# Substitutions in a minibinder against a bacterial alpha/beta fold hydrolase

The target is an alpha/beta fold hydrolase from bacteria.

Target sequence: MAEDVVRLMDHLGVARAHVVGYSLGGMIAMRVLTDHPDRVLSGTLAGMGLFREGSPLQEFWGRIPARPGGRTAAACMRAVGALAVTEDAVRAIRAPVEVIVGDRDPVRRLYVTPLAVVRPDWRIVELEDAGHLNAIMKPAFRSEIRGWLDRQAGDRPRSP

Starting binder sequence: GLDITAEADDLDELVKKLKDKGVNAEVEDDDDGEKSVVIDIPIKDDDGNPKAPLPLRLRGKNKNGKYTVRIVEVNGIILVQYNDNISYIIIL

This is the structural model for those sequences.
């Protein structure tokens, strides 16, 4: 999945990008940050944090309800298992990263708190009254990510 | 997927072209008096229902003095390219 991101970048002639991922997309974004550091200008991890060997899998991903025509819990758990990172790979990330998570999201305790131990230098933004499924809908989410990306892409003035 | 390209000589024309292609956008003044465009990147859930769009603020021109935006979506990966030098990847 992270390789698909890089293939799309290559197909479109994009050498480096600001990468934003939400939920499973946050795990994919983390893999792009770790596996392709030369392709990333910044990272945004929303509704996800550190998933490593030994991280809870069933407690969160195994409890996602099955939906007609949608991704099953089993398919989600297989995708998640393939996306695990090591703590050392996360420590090696040099790009600036911001983490955004809802205060009612189980991801906060399960995956963001362990990430904060590995990267205490990364800013974590907690959204008030937001769970895993609705955080992306909150006005505070949109404001925060807009401001963050603007700061990463629009820093002024840049030294020649 | 989605594959939109818009190019214009000024931001008002760029916004009009983006809106004609179904992408909401607005020109904004920034705090140093320069202008930018904010583009609402459309986002849908697995059922095809719209979610709140993700705003991206874009500044600057290409070296040819024009504004260029490309938005491509393939299998849940959205790439936004602005003026050949600023790119975003959004994965949901």

All structures and binding changes described here are computed predictions, not measurements.

## Trial 1

Leu92Phe, at the binder's C-terminus, is predicted to boost binding. Leucine contacts only target Tyr22, whereas phenylalanine also reaches Val20, Ile136 and Phe141. The larger ring probably covers this hydrophobic patch better, although binder Lys51 loses contact with target Met137. This variant becomes the parent, the best design so far and the basis for further substitutions.

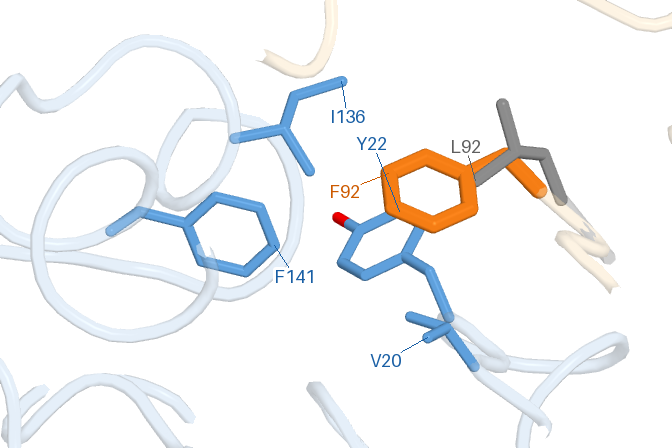
Leu92Phe near target Val20, Tyr22, Ile136 and Phe141, with the old side chain gray, the new one orange and target residues blue. Only one of the repeated predictions is pictured each time, with dashes for its possible hydrogen bonds; only those that persist from model to model count as bonds in the text.

## Trial 2

With Asp46Leu and Asp47Glu in a loop and Ile90Pro in strand 7, predicted binding is sharply reduced. Position 46 trades a salt bridge with target Arg71 for contact with Leu24, while Glu47 takes over the bridge. Proline, which lacks a backbone NH, may distort the strand that pairs with the target's sheet. Consistent with this, binder Ser87 and Ile89 lose contact with target Val14 and Val19, respectively.

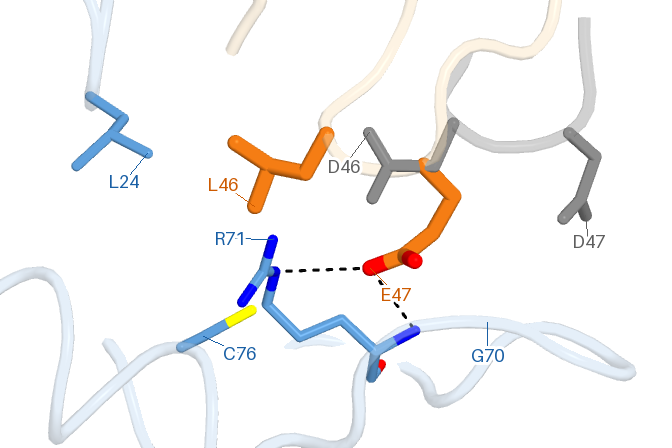
Asp46Leu and Asp47Glu near target Leu24, Gly70 and Arg71, with the old binder overlaid on the new pose.

## Trial 3

Ile90Trp alone lowers predicted affinity. Isoleucine only grazes target Val20, whereas tryptophan lies against Val20, Phe141 and Ile145. However, binder Leu54 loses target Ile145, and Lys51 and Leu79 also lose contacts, suggesting that the bulky ring displaces existing packing.

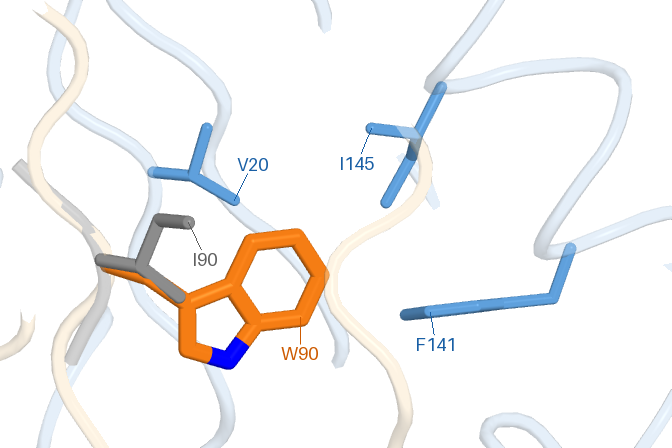
Ile90Trp beside target Val20, Phe141 and Ile145.

## Trial 4

Ala6Glu, Leu54Ile and Gln81Thr, in strands 1, 4 and 6, together improve predicted binding. Their own contacts change little: position 6 stays off the target, 54 still meets Ile145, and 81 remains marginal. Binder Asp40 gains a salt bridge to target Arg142 and Pro55 reaches Ile145, while Phe92 loses Val20 and Phe141. The benefit may be indirect, and all three substitutions are carried forward.

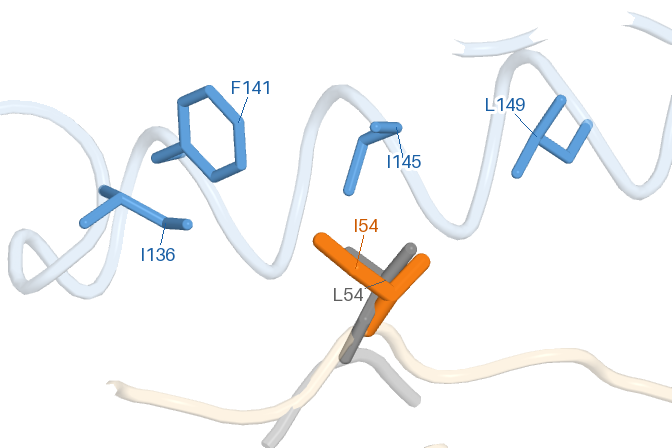
Leu54Ile near target Ile136, Phe141, Ile145 and Leu149.

## Trial 5

The variant with loop substitutions Asp46Lys, Ala52Ser and Gly60Tyr is predicted to bind more weakly. Lys46 puts a positive charge beside target Arg67, which loses its salt bridges to both Asp46 and Asp47, a plausible cost. Ser52 hydrogen-bonds to the backbone of target Ile136, replacing alanine's contact with Met137. Position 60 makes no lasting contact.

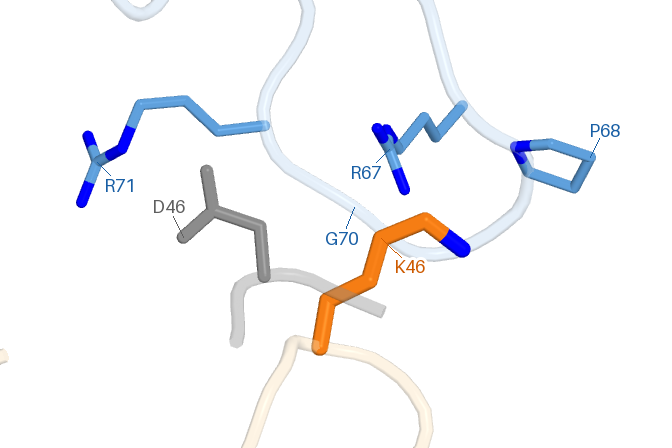
Asp46Lys near target Arg67, Pro68, Gly70 and Arg71.

## Trial 6

Glu34Lys and Asp40Lys in strand 3, Asp46Lys, and Ile77Met in strand 6 are together predicted to diminish binding. Met77 keeps isoleucine's contacts with target Asp4, Val5 and Leu8, but none of the new lysines engages the target. Salt bridges to target Arg142, Arg67 and Asp150 disappear, which probably outweighs the preserved packing.

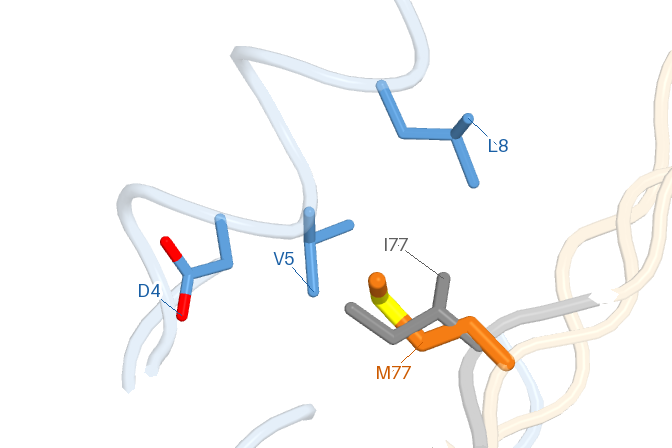
Ile77Met against target Asp4, Val5 and Leu8.

## Trial 7

Ile91Val, in strand 7, leaves predicted binding essentially unchanged. Valine keeps the backbone hydrogen bonds to target Val20 and Tyr22 and the contacts with Gly25 and Ile28. Both side chains are beta-branched and suit a strand, so the extra carbon appears dispensable. The parent keeps Ile91.

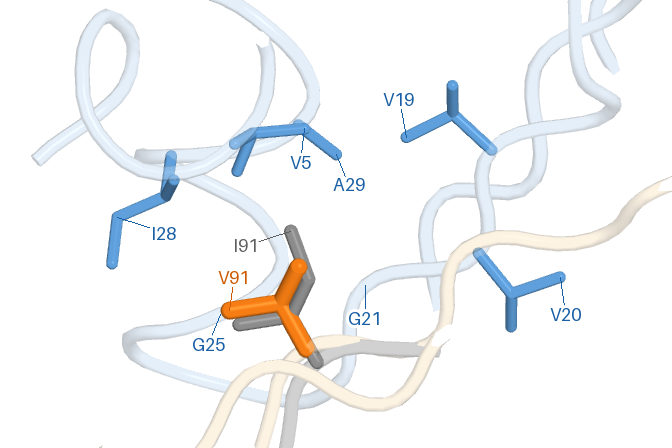
Ile91Val near target Val20, Gly25, Ile28 and Ala29.

## Trial 8

Combining Asp46Lys, Lys51Ile, Ile77Met and Tyr82Leu gives higher predicted affinity. In the loop, Ile51 settles against target Ile136, a hydrophobic residue that lysine only brushed. Lys46 again lies beside target Arg67, but Asp47 keeps its salt bridge this time. In strand 6, Met77 preserves the earlier contacts and position 82 stays off the target.

Binder Val74 and Ile86 gain target Leu8 and Ala153, respectively, while Ile54 and Ile89 lose some packing. Ile51 is a plausible contributor, but its effect is not isolated. All four substitutions enter the parent.

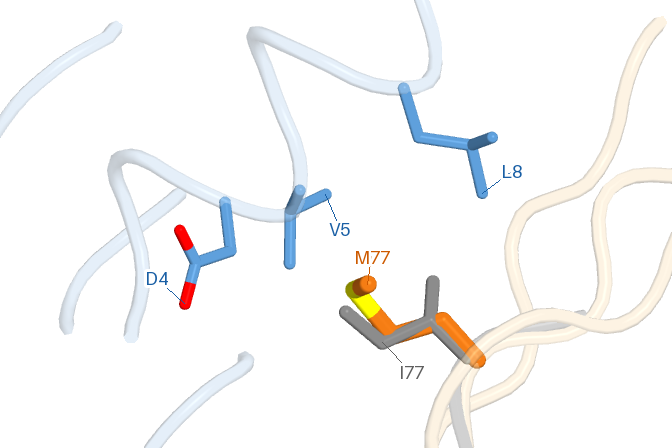
Ile77Met beside target Asp4, Val5 and Leu8.

## Trial 9

Leu56Lys, Arg59Ala, Leu79Phe and Phe92Glu produce a large drop in predicted affinity. Lys56, in strand 4, takes over the salt bridge that loop residue Arg59 made with target Asp150. Phe79, in strand 6, keeps target Leu8, Met9 and Leu12 but loses Val14. Glu92 gives up the packing against target Tyr22 and brings a charge to a hydrophobic patch, a possible cause of the drop.

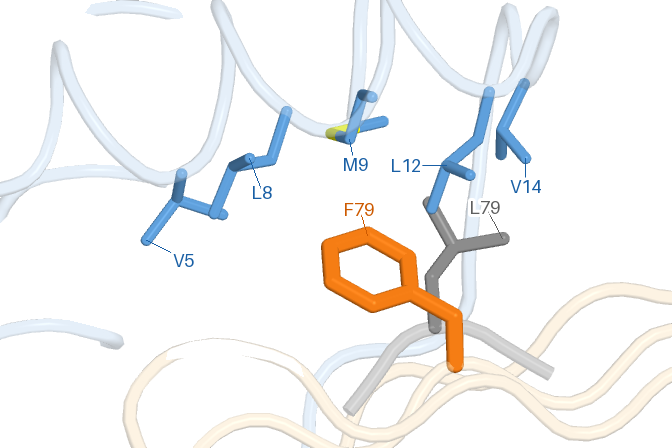
Leu79Phe near target Val5, Leu8, Met9, Leu12 and Val14.

## Trial 10

Predicted binding is unchanged by Asp32Thr. Neither side chain at this loop position makes a persistent target contact, so its charge seems to matter little. The parent is retained.

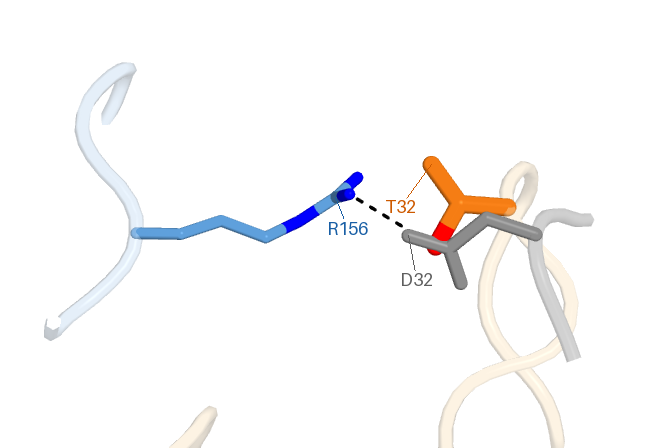
Asp32Thr, shown with target Arg156.

## Trial 11

Glu34Asp also has no appreciable effect on predicted binding. It shortens a strand 3 side chain that stays clear of the target in both forms, and it is not kept.

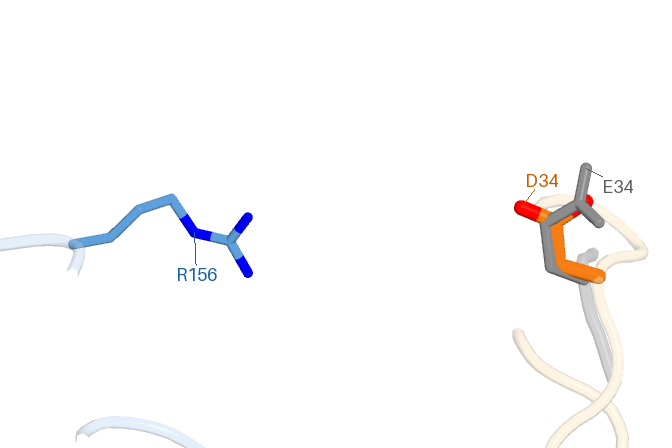
Glu34Asp, shown with target Arg156.

## Trial 12

With Ile51Phe, Pro53Arg and Phe92Val, all outside the strands, predicted affinity stays level with the parent's. Phe51 adds target Tyr22 and Met137 to the Ile136 contact, while Val92 largely withdraws from Tyr22 and Arg53 makes no stable contact. One ring may compensate for the loss of the other. The parent stands.

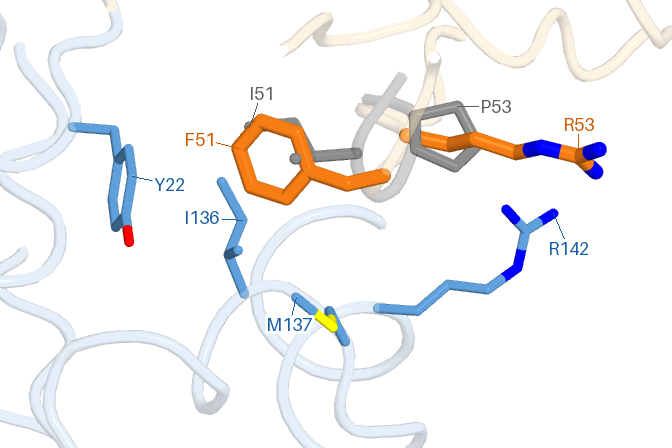
Ile51Phe and Pro53Arg near target Tyr22, Ile136, Met137 and Arg142.

## Trial 13

Glu34Lys, Leu56Ile and Met77Leu make little difference to predicted binding and are not adopted. Position 34 remains out of contact, and 56 still only grazes target Leu149. Leu77 meets target Asp4, Val5 and Leu8 as methionine does, suggesting that this helix face accepts several hydrophobic shapes.

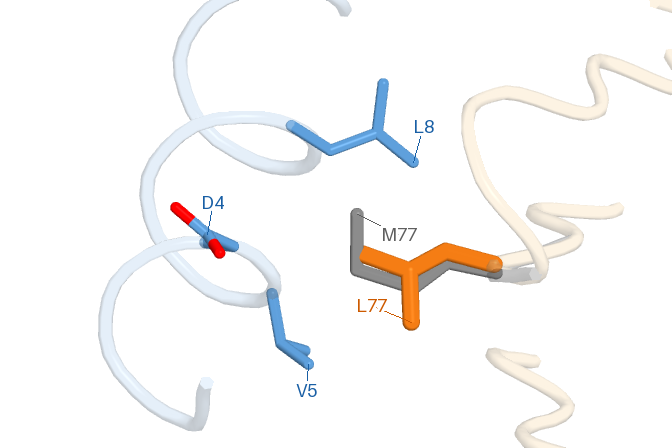
Met77Leu against target Asp4, Val5 and Leu8.

## Trial 14

The variant carrying Glu34Lys, Arg70Leu, Val72Asp and Ile90Lys is predicted to bind far more weakly. No reliable bound arrangement emerges, so its contacts cannot be interpreted. In the parent, Val72 in strand 5 rests on target Leu12, Arg70 skims the same residue, and Ile90 lies near target Val20. Charge at 90 or a short aspartate at 72 could disturb these nonpolar surroundings or the binder's own sheet.

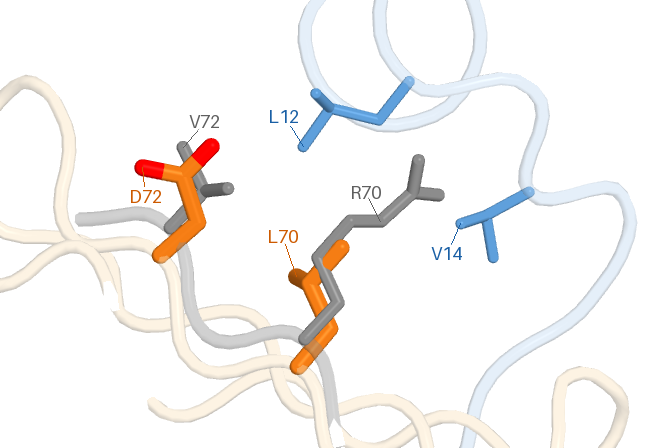
Val72Asp and Arg70Leu near target Leu12 and Val14.

## Trial 15

Arg57Phe, Tyr88Val and Ile89Ser greatly reduce predicted binding, and the binder shifts on the target. Phe57, in strand 4, exchanges a salt bridge with target Asp150 for contacts with Arg142, Ile145 and Arg146. Val88 loses tyrosine's packing on target His18 and Leu149. Ser89 loses Val5, Val19 and the backbone bonds to His18 and Val20, with Val88 now bonding to Val20 instead. Smaller side chains here probably let strand 7 slip out of register.

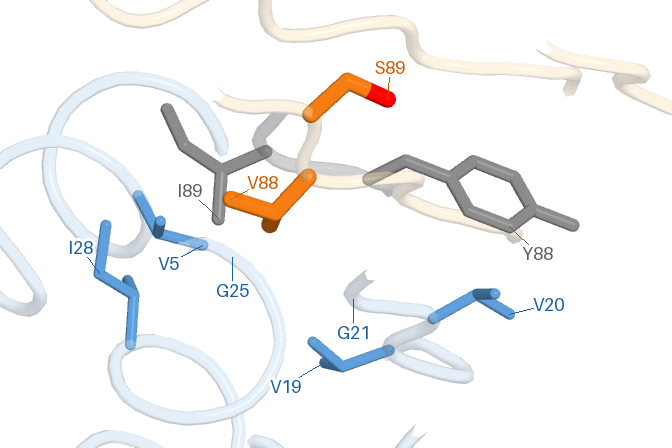
Tyr88Val and Ile89Ser near target Val5, Val19 and Val20, with the old binder overlaid on the new pose.

## Trial 16

Glu34Ala, Met77Tyr and Ile90Leu leave predicted affinity about the same and are not carried forward. Ala34 makes no contact, and Tyr77 keeps target Asp4 and Val5 while exchanging Leu8 for Ile28. Leu90 sits more closely against target Val20, apparently fitting where the larger tryptophan was unfavorable.

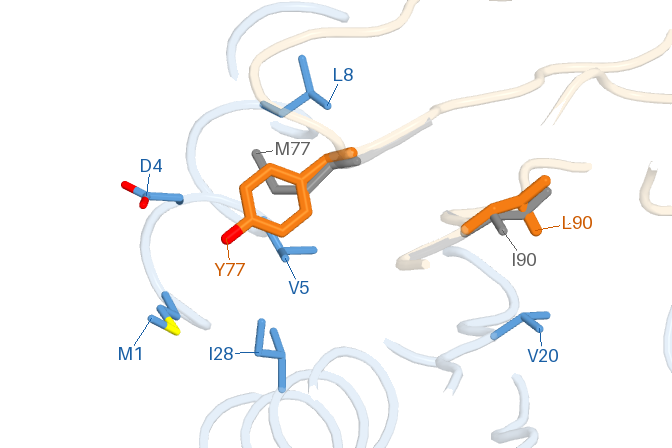
Met77Tyr and Ile90Leu near target Asp4, Val5, Leu8, Val20 and Ile28.

## Trial 17

For Val38Leu, Lys46His, Val72Glu and Phe92Leu, predicted binding is again unchanged. Leu38, in strand 3, reaches target Arg146, which loses its salt bridge to binder Glu28. His46 stays against target Arg67, while Leu92 mostly releases Tyr22, so gains and losses may cancel. Glu72 still contacts target Leu12, indicating that a charge can be tolerated here, perhaps given a long enough side chain. The parent is retained.

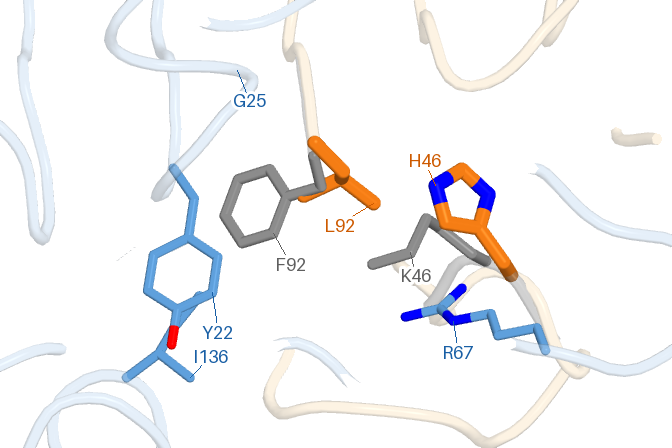
Phe92Leu and Lys46His near target Tyr22, Gly25, Arg67 and Ile136.

## Trial 18

Arg70Lys, in strand 5, is neutral for predicted binding and is not kept. Both residues are long and positively charged, and both make only glancing contact with target Leu12.

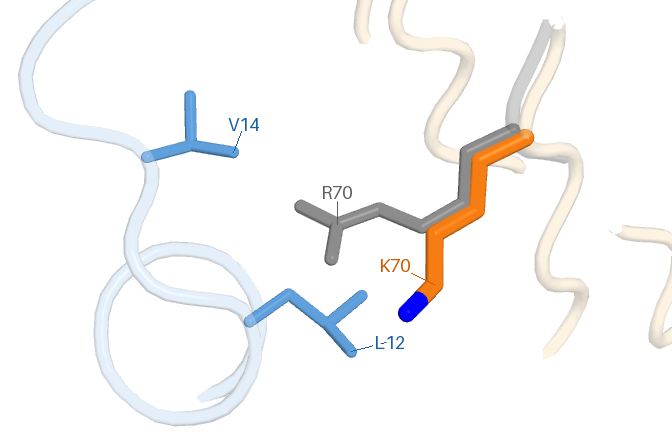
Arg70Lys near target Leu12 and Val14.

## Final design

The best design is the trial 8 variant, which is predicted to bind far more tightly than the starting binder. It carries Ala6Glu, Asp46Lys, Lys51Ile, Leu54Ile, Ile77Met, Gln81Thr, Tyr82Leu and Leu92Phe.

Final binder sequence: GLDITEEADDLDELVKKLKDKGVNAEVEDDDDGEKSVVIDIPIKDKDGNPIAPIPLRLRGKNKNGKYTVRIVEVNGMILVTLNDNISYIIIF

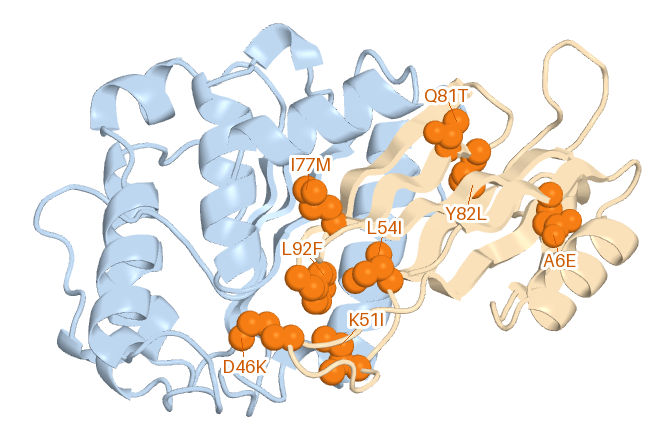
The final complex, with the target pale blue, the binder pale orange and side chains that differ from the start as orange spheres.

## What the predictions favor

The predictions favor a binder that extends the target's sheet, with binder residues 87, 89 and 91 hydrogen-bonding to the backbone of target His18, Val20 and Tyr22. The favored strand has tyrosine at 88, isoleucine at 89, isoleucine or leucine at 90, and isoleucine or valine at 91.

Hydrophobic packing flanks this strand. Binder positions 72, 74, 77 and 79 cover target Val5, Leu8, Met9 and Leu12, with 77 accepting varied side chains. Pro55 rests against the helix bearing target Ile145. Nonpolar residues at 51 and 92 suit target Ile136 and Tyr22. Phe92 is the only substitution predicted to help when tried alone, though valine and leucine are tolerated there alongside other changes.

At the edges, the best design pairs Glu28, Asp40 and Asp47 with target Arg146, Arg142 and Arg67, respectively, and Arg57 and Arg59 with target Asp150.

The predictions argue against tryptophan at 90. Less certainly, because these changes come in combinations, they disfavor proline or lysine at 90, smaller residues at 88 and 89, glutamate at 92, and the loss of several salt bridges at once.